Student: What is the target here?

Tutor: It is a response regulator receiver protein from Chromatiaceae, or possibly one domain of it.

Student: The target sequence is MAKLILIDDEDLVRYSLAKVLRKAGHEVIEAENGSHLMSTLEHESPDLIITDLIMPEQDGLGVLFDLRQAGSDIPVIAISGGGRLVDESFLDVALDMGAKAVLEKPFTNERLLAEIDRLL

The starting binder, a 72-residue minibinder, is MTFDEYLKMKEEETAKKRPEYAGIIRRFRKSYRKHRRVILESGGEIPEEEAKEDLERSKRDLAIILKFIESQ

A model of the two together, with the target as the first chain:
């Protein structure tokens, strides 16, 4: 069991992922974007952060930057939003900025859970 | 100056000052160029407001990347 922060601006995707993670025994804190992440970390101690890369206000690159500035060691899984606006080069940018794993949508629930297990 | 020309300039500048990070800008520019090509080939299939929002997002992401490099 771990405490996870899940950041995704698509309500149905976030709900579905949160359901999978909770069924696997994890505690999940949901957020629609990364703009409140640092204030959340003032009173929560998550074991891992899962963030979509493309979000309207604070995207996943901004999440990675904020964690770096704060000196955080919390592992981050960066998720592609899919579609024609994101490609493999952008996922590599996330890795260069400190993401511990990147997943391109669509991915299986098993793939996500395996990456979480590997990084915990 | 176009955003692509600006990206090229920043890639060259980073290669001189911080060569260990030139690759991150090169990969970002590759992504931007691929995305730009999709928009152009759509022939107006992508709404003007969506294209404008994508450019603004790309500029924001570049600013974040540059701050990251500077903070290293």
């Amino acid at each position: 069991m771990a405490k996870l922060i899940l950041i995704d601006d698509e309500d149905l995707v976030r709900y579905s992922l949160a359901k999978v993670l909770r069924k696997a025994g994890h505690e999940v804190i949901e957020a629609e974007n990364g703009s409140h992440l640092m204030s959340t970390l003032e009173h929560e101690s998550p074991d891992l952060i899962i963030t979509d890369l493309i979000m309207p206000e604070q995207d996943g690159l901004g999440v990675l930057f904020d964690l770096r500035q704060a000196g955080s060691d919390i592992p981050v899984i960066a998720i592609s939003g899919g579609g024609r606006l994101v490609d493999e080069s952008f996922l590599d940018v996330a890795l260069d900025m400190g993401a511990k794993a990147v997943l391109e949508k669509p991915f299986t629930n098993e793939r996500l859970l395996a990456e979480i297990d590997r990084l915990l | 100056m176009t955003f692509d020309e600006y990206l090229k300039m920043k890639e060259e500048e980073t290669a001189k000052k911080r060569p260990e990070y030139a690759g991150i800008i090169r990969r970002f520019r590759k992504s931007y160029r691929k995305h730009r090509r999709v928009i152009l080939e759509s022939g107006g299939e992508i709404p003007e407001e969506e294209a404008k929002e994508d450019l603004e997002r790309s500029k924001r992401d570049l600013a974040i990347i540059l701050k990251f490099i500077e903070s290293q």

Where do they meet?

Tutor: The site on the target includes a stretch from Leu53 to Gln69, a loop carrying Arg84, Leu85 and Asp87, and a helix from Glu88 to Met97. The binder faces it with helices 2 and 3 and the loop between them. All structures and effects on binding here are computed, and none is measured. Each variant is compared with the parent, meaning the best design so far.

Student: What does His35Arg do, in the binder's helix 2?

Tutor: It is predicted to be beneficial, and this variant becomes the parent. Arginine lies against the target's Leu85, as histidine does, and the binder's Ser31 now packs against the target's Asp87. The long side chain may cover the leucine better, and a positive charge may suit this acidic neighborhood, though no salt bridge from Arg35 appears.

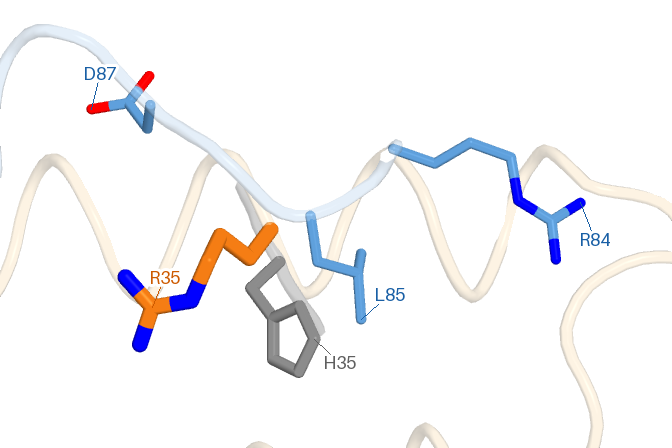
His35Arg near the target's Arg84, Leu85 and Asp87, with the old side chain gray, the new one orange and target residues blue. Each close-up shows one of several predicted models, with close polar atoms joined by dashes; some don't hold up in repeat predictions, and the text doesn't count them.

Student: And Phe28Leu, in the same helix?

Tutor: That ranks far lower, so Phe28 stays. Either side chain touches the target's Phe90, so the contacts alone don't explain the drop. Plausibly the broad aromatic ring fits against Phe90 in a way the smaller, branched leucine cannot.

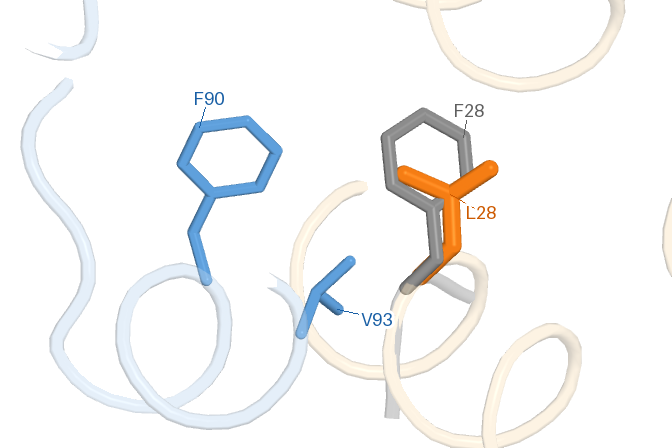
Phe28Leu with the target's Phe90 and Val93.

Student: What about Ser31Leu?

Tutor: It is computed to be strongly unfavorable and is dropped. The parent's serine nestles against the target's Asp87, Ser89 and Phe90, whereas with leucine the model cannot place the binder reliably. I infer that this spot is too tight or too polar for a bulky hydrocarbon.

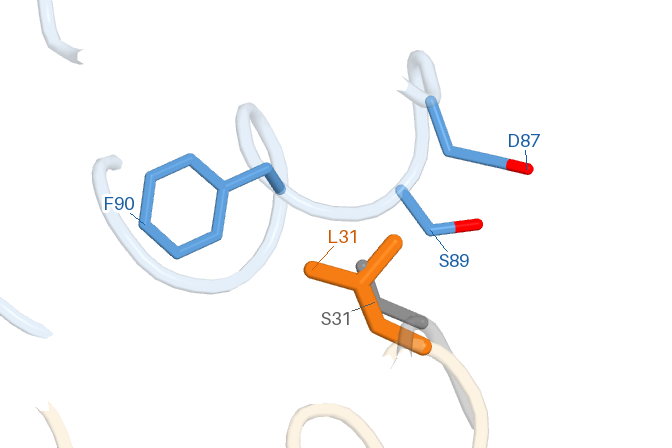
Ser31Leu with the target's Asp87, Ser89 and Phe90.

Student: How does Ile24Pro + Arg60Asn fare?

Tutor: This variant is much less likely to bind, by the model, and the parent stands. Proline keeps isoleucine's contact with the target's Asp96, but it lacks a backbone NH and may distort helix 2. In helix 3, Arg60 only grazes the target's Asp59, and asparagine makes no lasting contact. Losing that positive charge could also matter, and the two effects can't be separated.

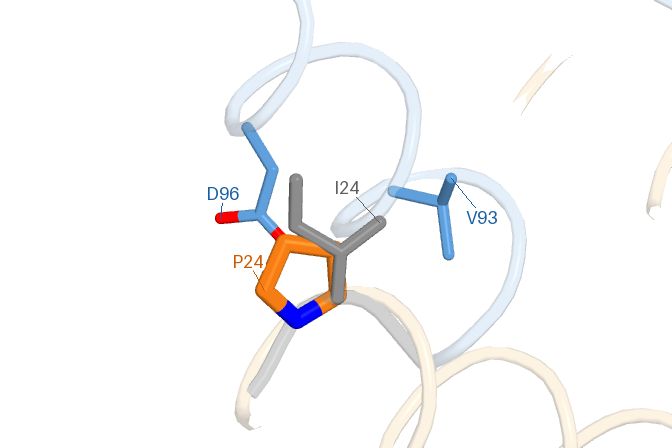
Ile24Pro with the target's Val93 and Asp96.

Student: What happens with Phe68Ile, in helix 3?

Tutor: It is expected to reduce affinity sharply, so Phe68 is retained. Isoleucine still reaches the target's Phe65, Arg68 and Met97, but packing is lost elsewhere: the binder's Ile64 leaves Gly62, Ile65 leaves Val93, and Ser31 leaves Asp87. The large ring seems to seat the helix so that its neighbors fit too.

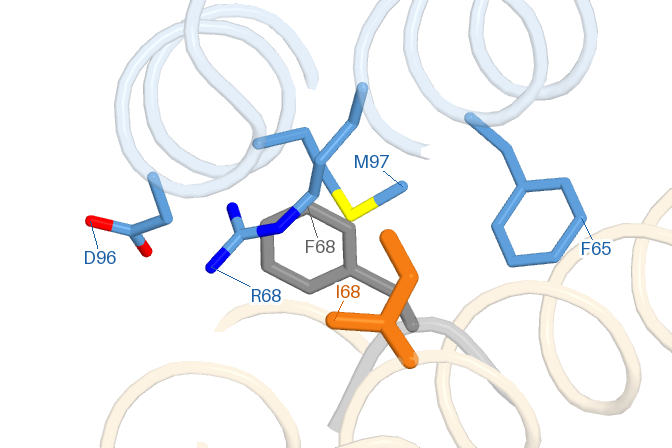
Phe68Ile with the target's Phe65, Arg68, Asp96 and Met97.

Student: And Asp61Gln, in that helix too?

Tutor: This one ranks higher and becomes the parent. The binder's aspartate sits close to the target's Asp59, negative charge against negative charge. Glutamine forms a hydrogen bond with Asp59 instead, while still packing against the target's Leu61 and Phe90. Trading repulsion for a hydrogen bond is the likely reason.

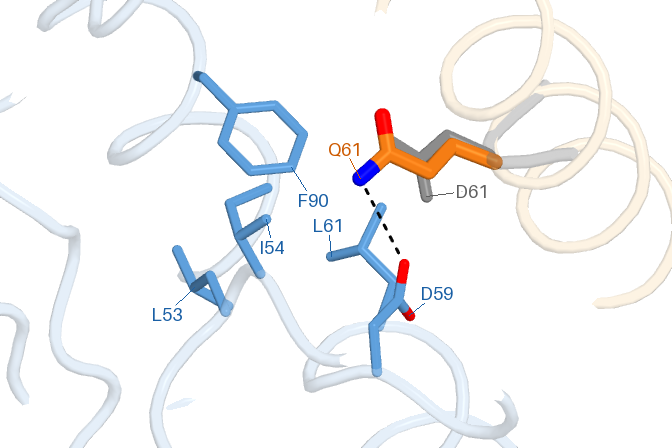
Asp61Gln with the target's Leu53, Ile54, Asp59, Leu61 and Phe90.

Student: What of Tyr21Leu + Arg27Lys, both in helix 2?

Tutor: The pair is expected to enhance affinity, and both substitutions pass into the parent. Lysine preserves arginine's salt bridge to the target's Asp96 and its packing on Asp92, and adds packing against Asp96. Position 21 has no consistent contact with the target as either residue. The lysine may fit more snugly, or the leucine may help the binder's own fold, but neither can be credited alone.

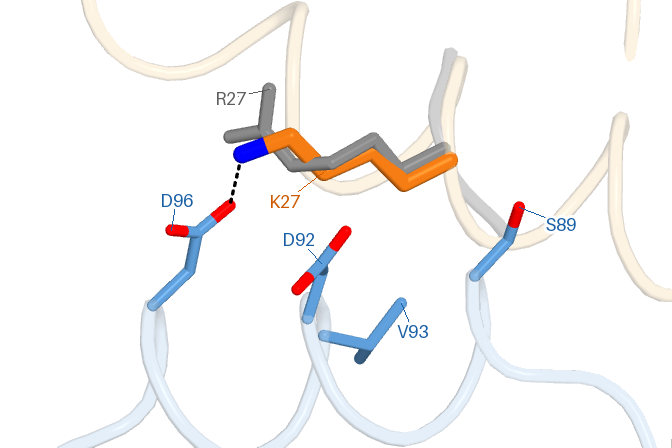
Arg27Lys with the target's Ser89, Asp92, Val93 and Asp96.

Student: How about Ile46Glu + Lys67Ile?

Tutor: Together they are predicted to be deleterious, and neither is kept. Ile46, in the binder's loop, rests on the target's Arg84, and glutamate loses that contact despite its complementary charge. Position 67 touches the target's Phe65 either way. The binder's Lys34 also loses its salt bridges to Asp87 and Glu88, and Ser31 its packing on Asp87. The loop may have lost a support, though either substitution could be responsible.

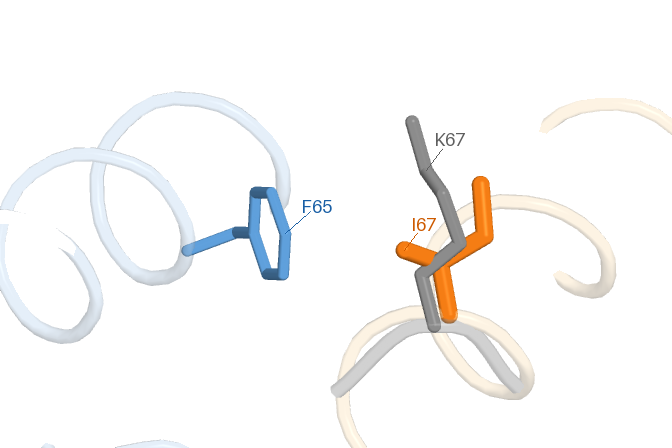
Lys67Ile with the target's Phe65.

Student: What does Lys27Phe + Arg35Phe give?

Tutor: It ranks far below the parent and is discarded. In the parent, Lys27 pairs with the target's Asp96 and Arg35 leans on Leu85, but the variant has no dependable docked structure. Replacing two positive residues with rigid rings probably suits this acidic surface poorly, although their shares of the loss are unknown.

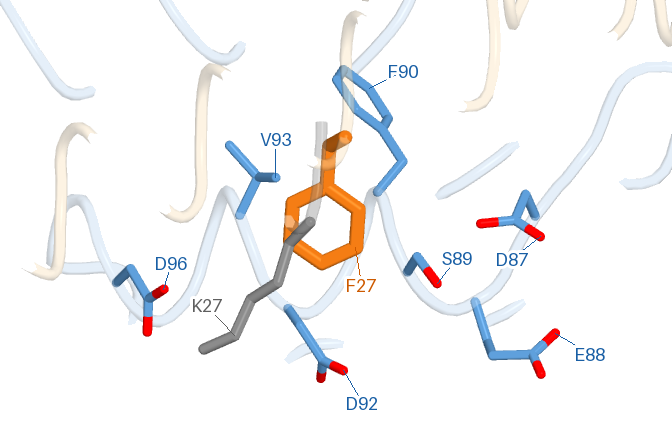
Lys27Phe, laid onto the parent's pose, with target residues including Asp92, Val93 and Asp96.

Student: And Ser58Arg, in helix 3?

Tutor: That is computed to be unfavorable, so serine remains. The serine has no stable contact with the target, and arginine merely brushes Leu85 and Phe90. Meanwhile the binder's Ser31 and Lys34 lose their packing and salt bridge, respectively, with Asp87, and Val38 comes off Leu85. The long side chain may crowd helix 2 away from the target's loop.

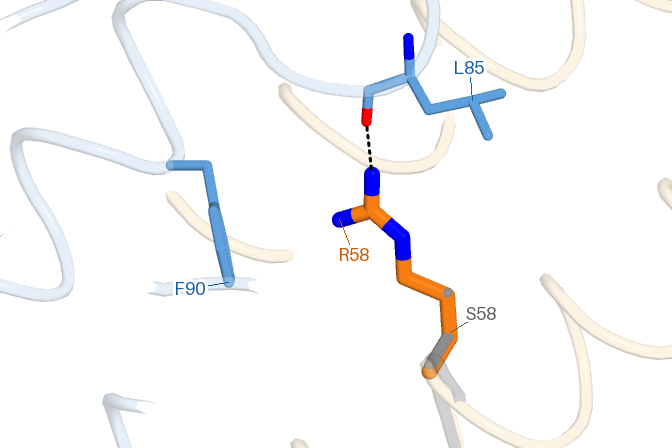
Ser58Arg with the target's Leu85 and Phe90.

Student: What about Ile24Asp + Asp54Thr?

Tutor: The model makes this variant far less likely to bind, and it is set aside. The parent's Ile24 packs against the target's Asp96, and its Asp54 against Leu85, while the variant's placement is uncertain. An aspartate beside Asp96 would plausibly be repelled, but threonine, which is less comfortable in helices, may contribute.

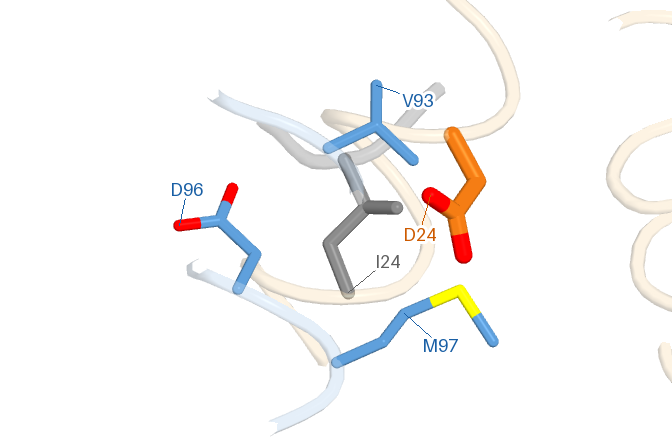
Ile24Asp, laid onto the parent's pose, with the target's Val93, Asp96 and Met97.

Student: What does Ile65Val do?

Tutor: It is predicted to be neutral, and the parent is unchanged. Isoleucine packs against the target's Leu61 and Val93, while valine, one carbon shorter, only skims those residues and Met97. This hydrophobic contact apparently tolerates a little slack.

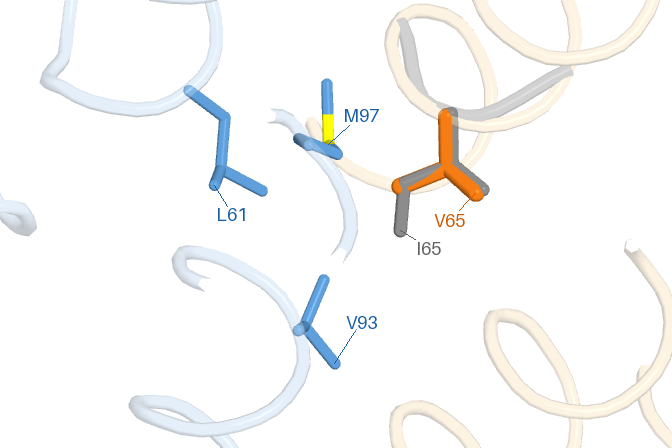
Ile65Val with the target's Leu61, Val93 and Met97.

Student: And Glu45Leu, in the binder's loop?

Tutor: It ranks about level with the parent and isn't adopted. Glu45 hydrogen-bonds through the backbone to the target's Arg84, whereas leucine makes only a glancing contact. That bond seems to contribute little.

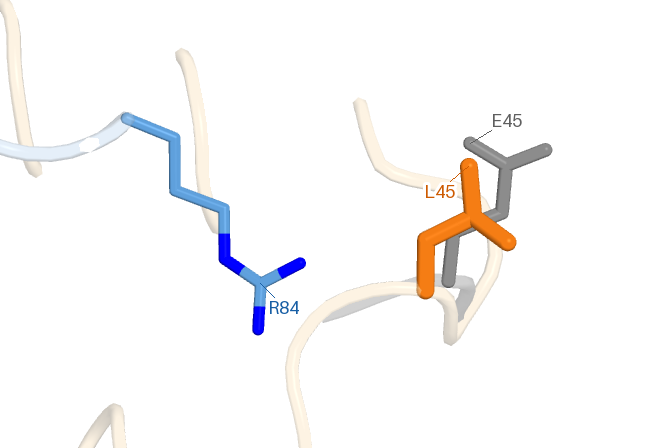
Glu45Leu with the target's Arg84.

Student: How does Pro47Ser + Leu62Phe compare?

Tutor: Affinity is expected to stay about the same, so the parent stays too. The loop's Pro47 just reaches the target's Arg84, and serine loses that touch. Position 62, in helix 3, has no regular partner on the target with either side chain. The salt bridge from the binder's Lys34 to Glu88 disappears at no evident cost.

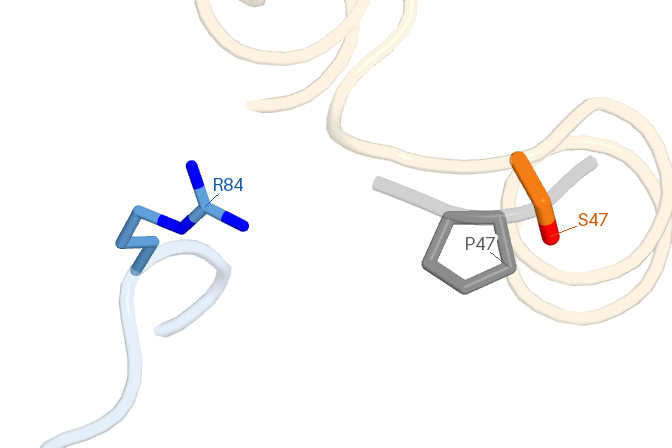
Pro47Ser with the target's Arg84.

Student: What about Arg35Lys?

Tutor: The computed effect is negligible, and arginine is kept. Lysine also packs against the target's Leu85, although the backbone bond between the binder's Glu45 and Arg84 is lost. With both ranking alike and arginine above histidine, the useful feature is probably a long, flexible, positive side chain.

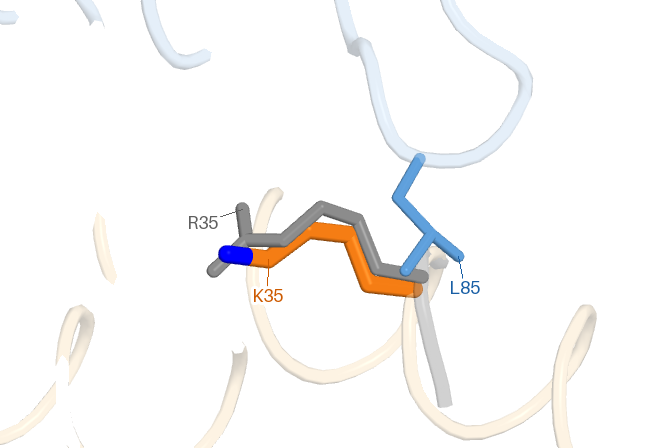
Arg35Lys with the target's Leu85.

Student: And Glu50Asp, in helix 3?

Tutor: This variant is about as likely to bind as the parent, by the model, and doesn't replace it. Glutamate packs against the target's Leu85, which the shorter aspartate hardly reaches. The binder's Glu45 trades its backbone bond to Arg84 for a salt bridge, and Lys30 loses contact with Ser89. These shifts may cancel, or may all be minor.

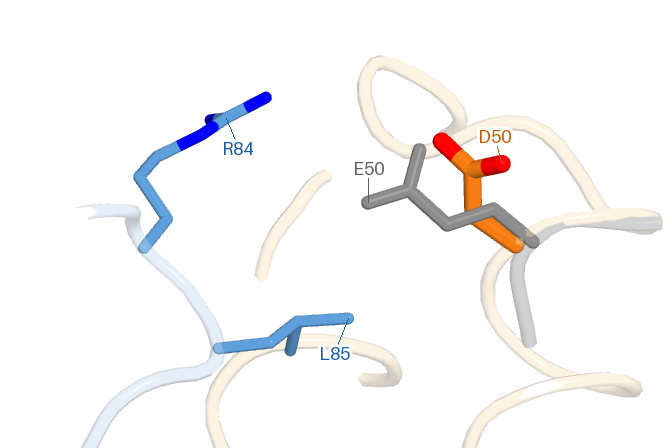
Glu50Asp with the target's Arg84 and Leu85.

Student: What does Glu50Leu do at that position?

Tutor: It is predicted to be neutral, leaving Glu50 in place. Leucine makes no sustained contact with the target, even with Leu85. The binder also loses Ser31's packing on Asp87, Lys34's salt bridge to Glu88 and Glu45's bond to Arg84. Since glutamate, aspartate and leucine rank alike, position 50 appears peripheral.

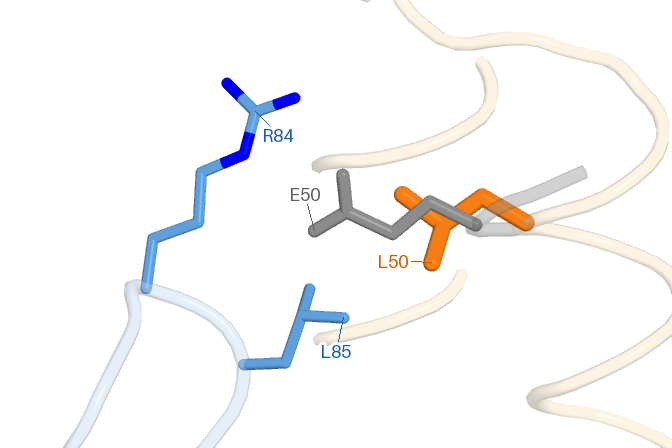
Glu50Leu with the target's Arg84 and Leu85.

Student: And Glu45Leu + Pro47Ser together?

Tutor: The combination ranks roughly the same as the parent and isn't carried forward. A faint touch from Leu45 replaces the backbone bond to the target's Arg84, and Ser47 gives up proline's slight contact there. Both loop positions seem permissive.

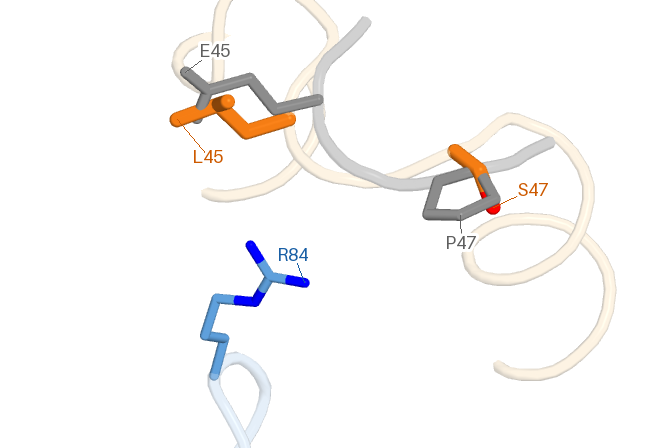
Glu45Leu + Pro47Ser with the target's Arg84.

Student: Which design is best overall?

Tutor: It carries Tyr21Leu + Arg27Lys + His35Arg + Asp61Gln, ranks far higher than the start, and has a confidently predicted interface. Its sequence is MTFDEYLKMKEEETAKKRPELAGIIRKFRKSYRKRRRVILESGGEIPEEEAKEDLERSKRQLAIILKFIESQ

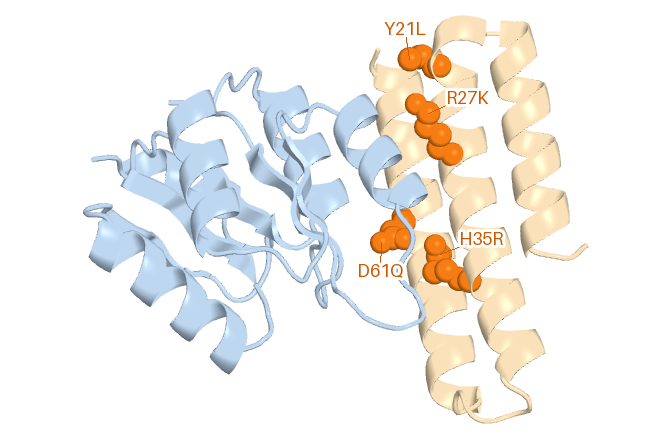
The final complex, with the target pale blue, the binder pale orange and side chains that differ from the start as orange spheres.

Student: So what does this target want from a binder?

Tutor: The predictions favor aromatic anchors: the binder's Phe28 against the target's Phe90, and Phe68 against Phe65, Arg68 and Met97. Between them, Ile64 and Ile65 cover the target's Leu61, with valine tolerated at 65. They favor small serines at binder positions 31 and 58, a long positive side chain at 35 over Leu85, and a neutral hydrogen-bonding glutamine at 61 facing Asp59. The best model also pairs the binder's Lys27 with Asp96 and Lys34 with Asp87, and keeps Ile24 and Ile46, though none of these is changed in isolation. Positions 45, 47 and 50 appear flexible in what they accept.

The predictions disfavor shrinking the aromatic anchors, adding bulk at 31 or 58, and placing an acid opposite the target's Asp59. Less certainly, they argue against proline or aspartate at 24 and against replacing the positive residues at 27 and 35 with aromatic rings.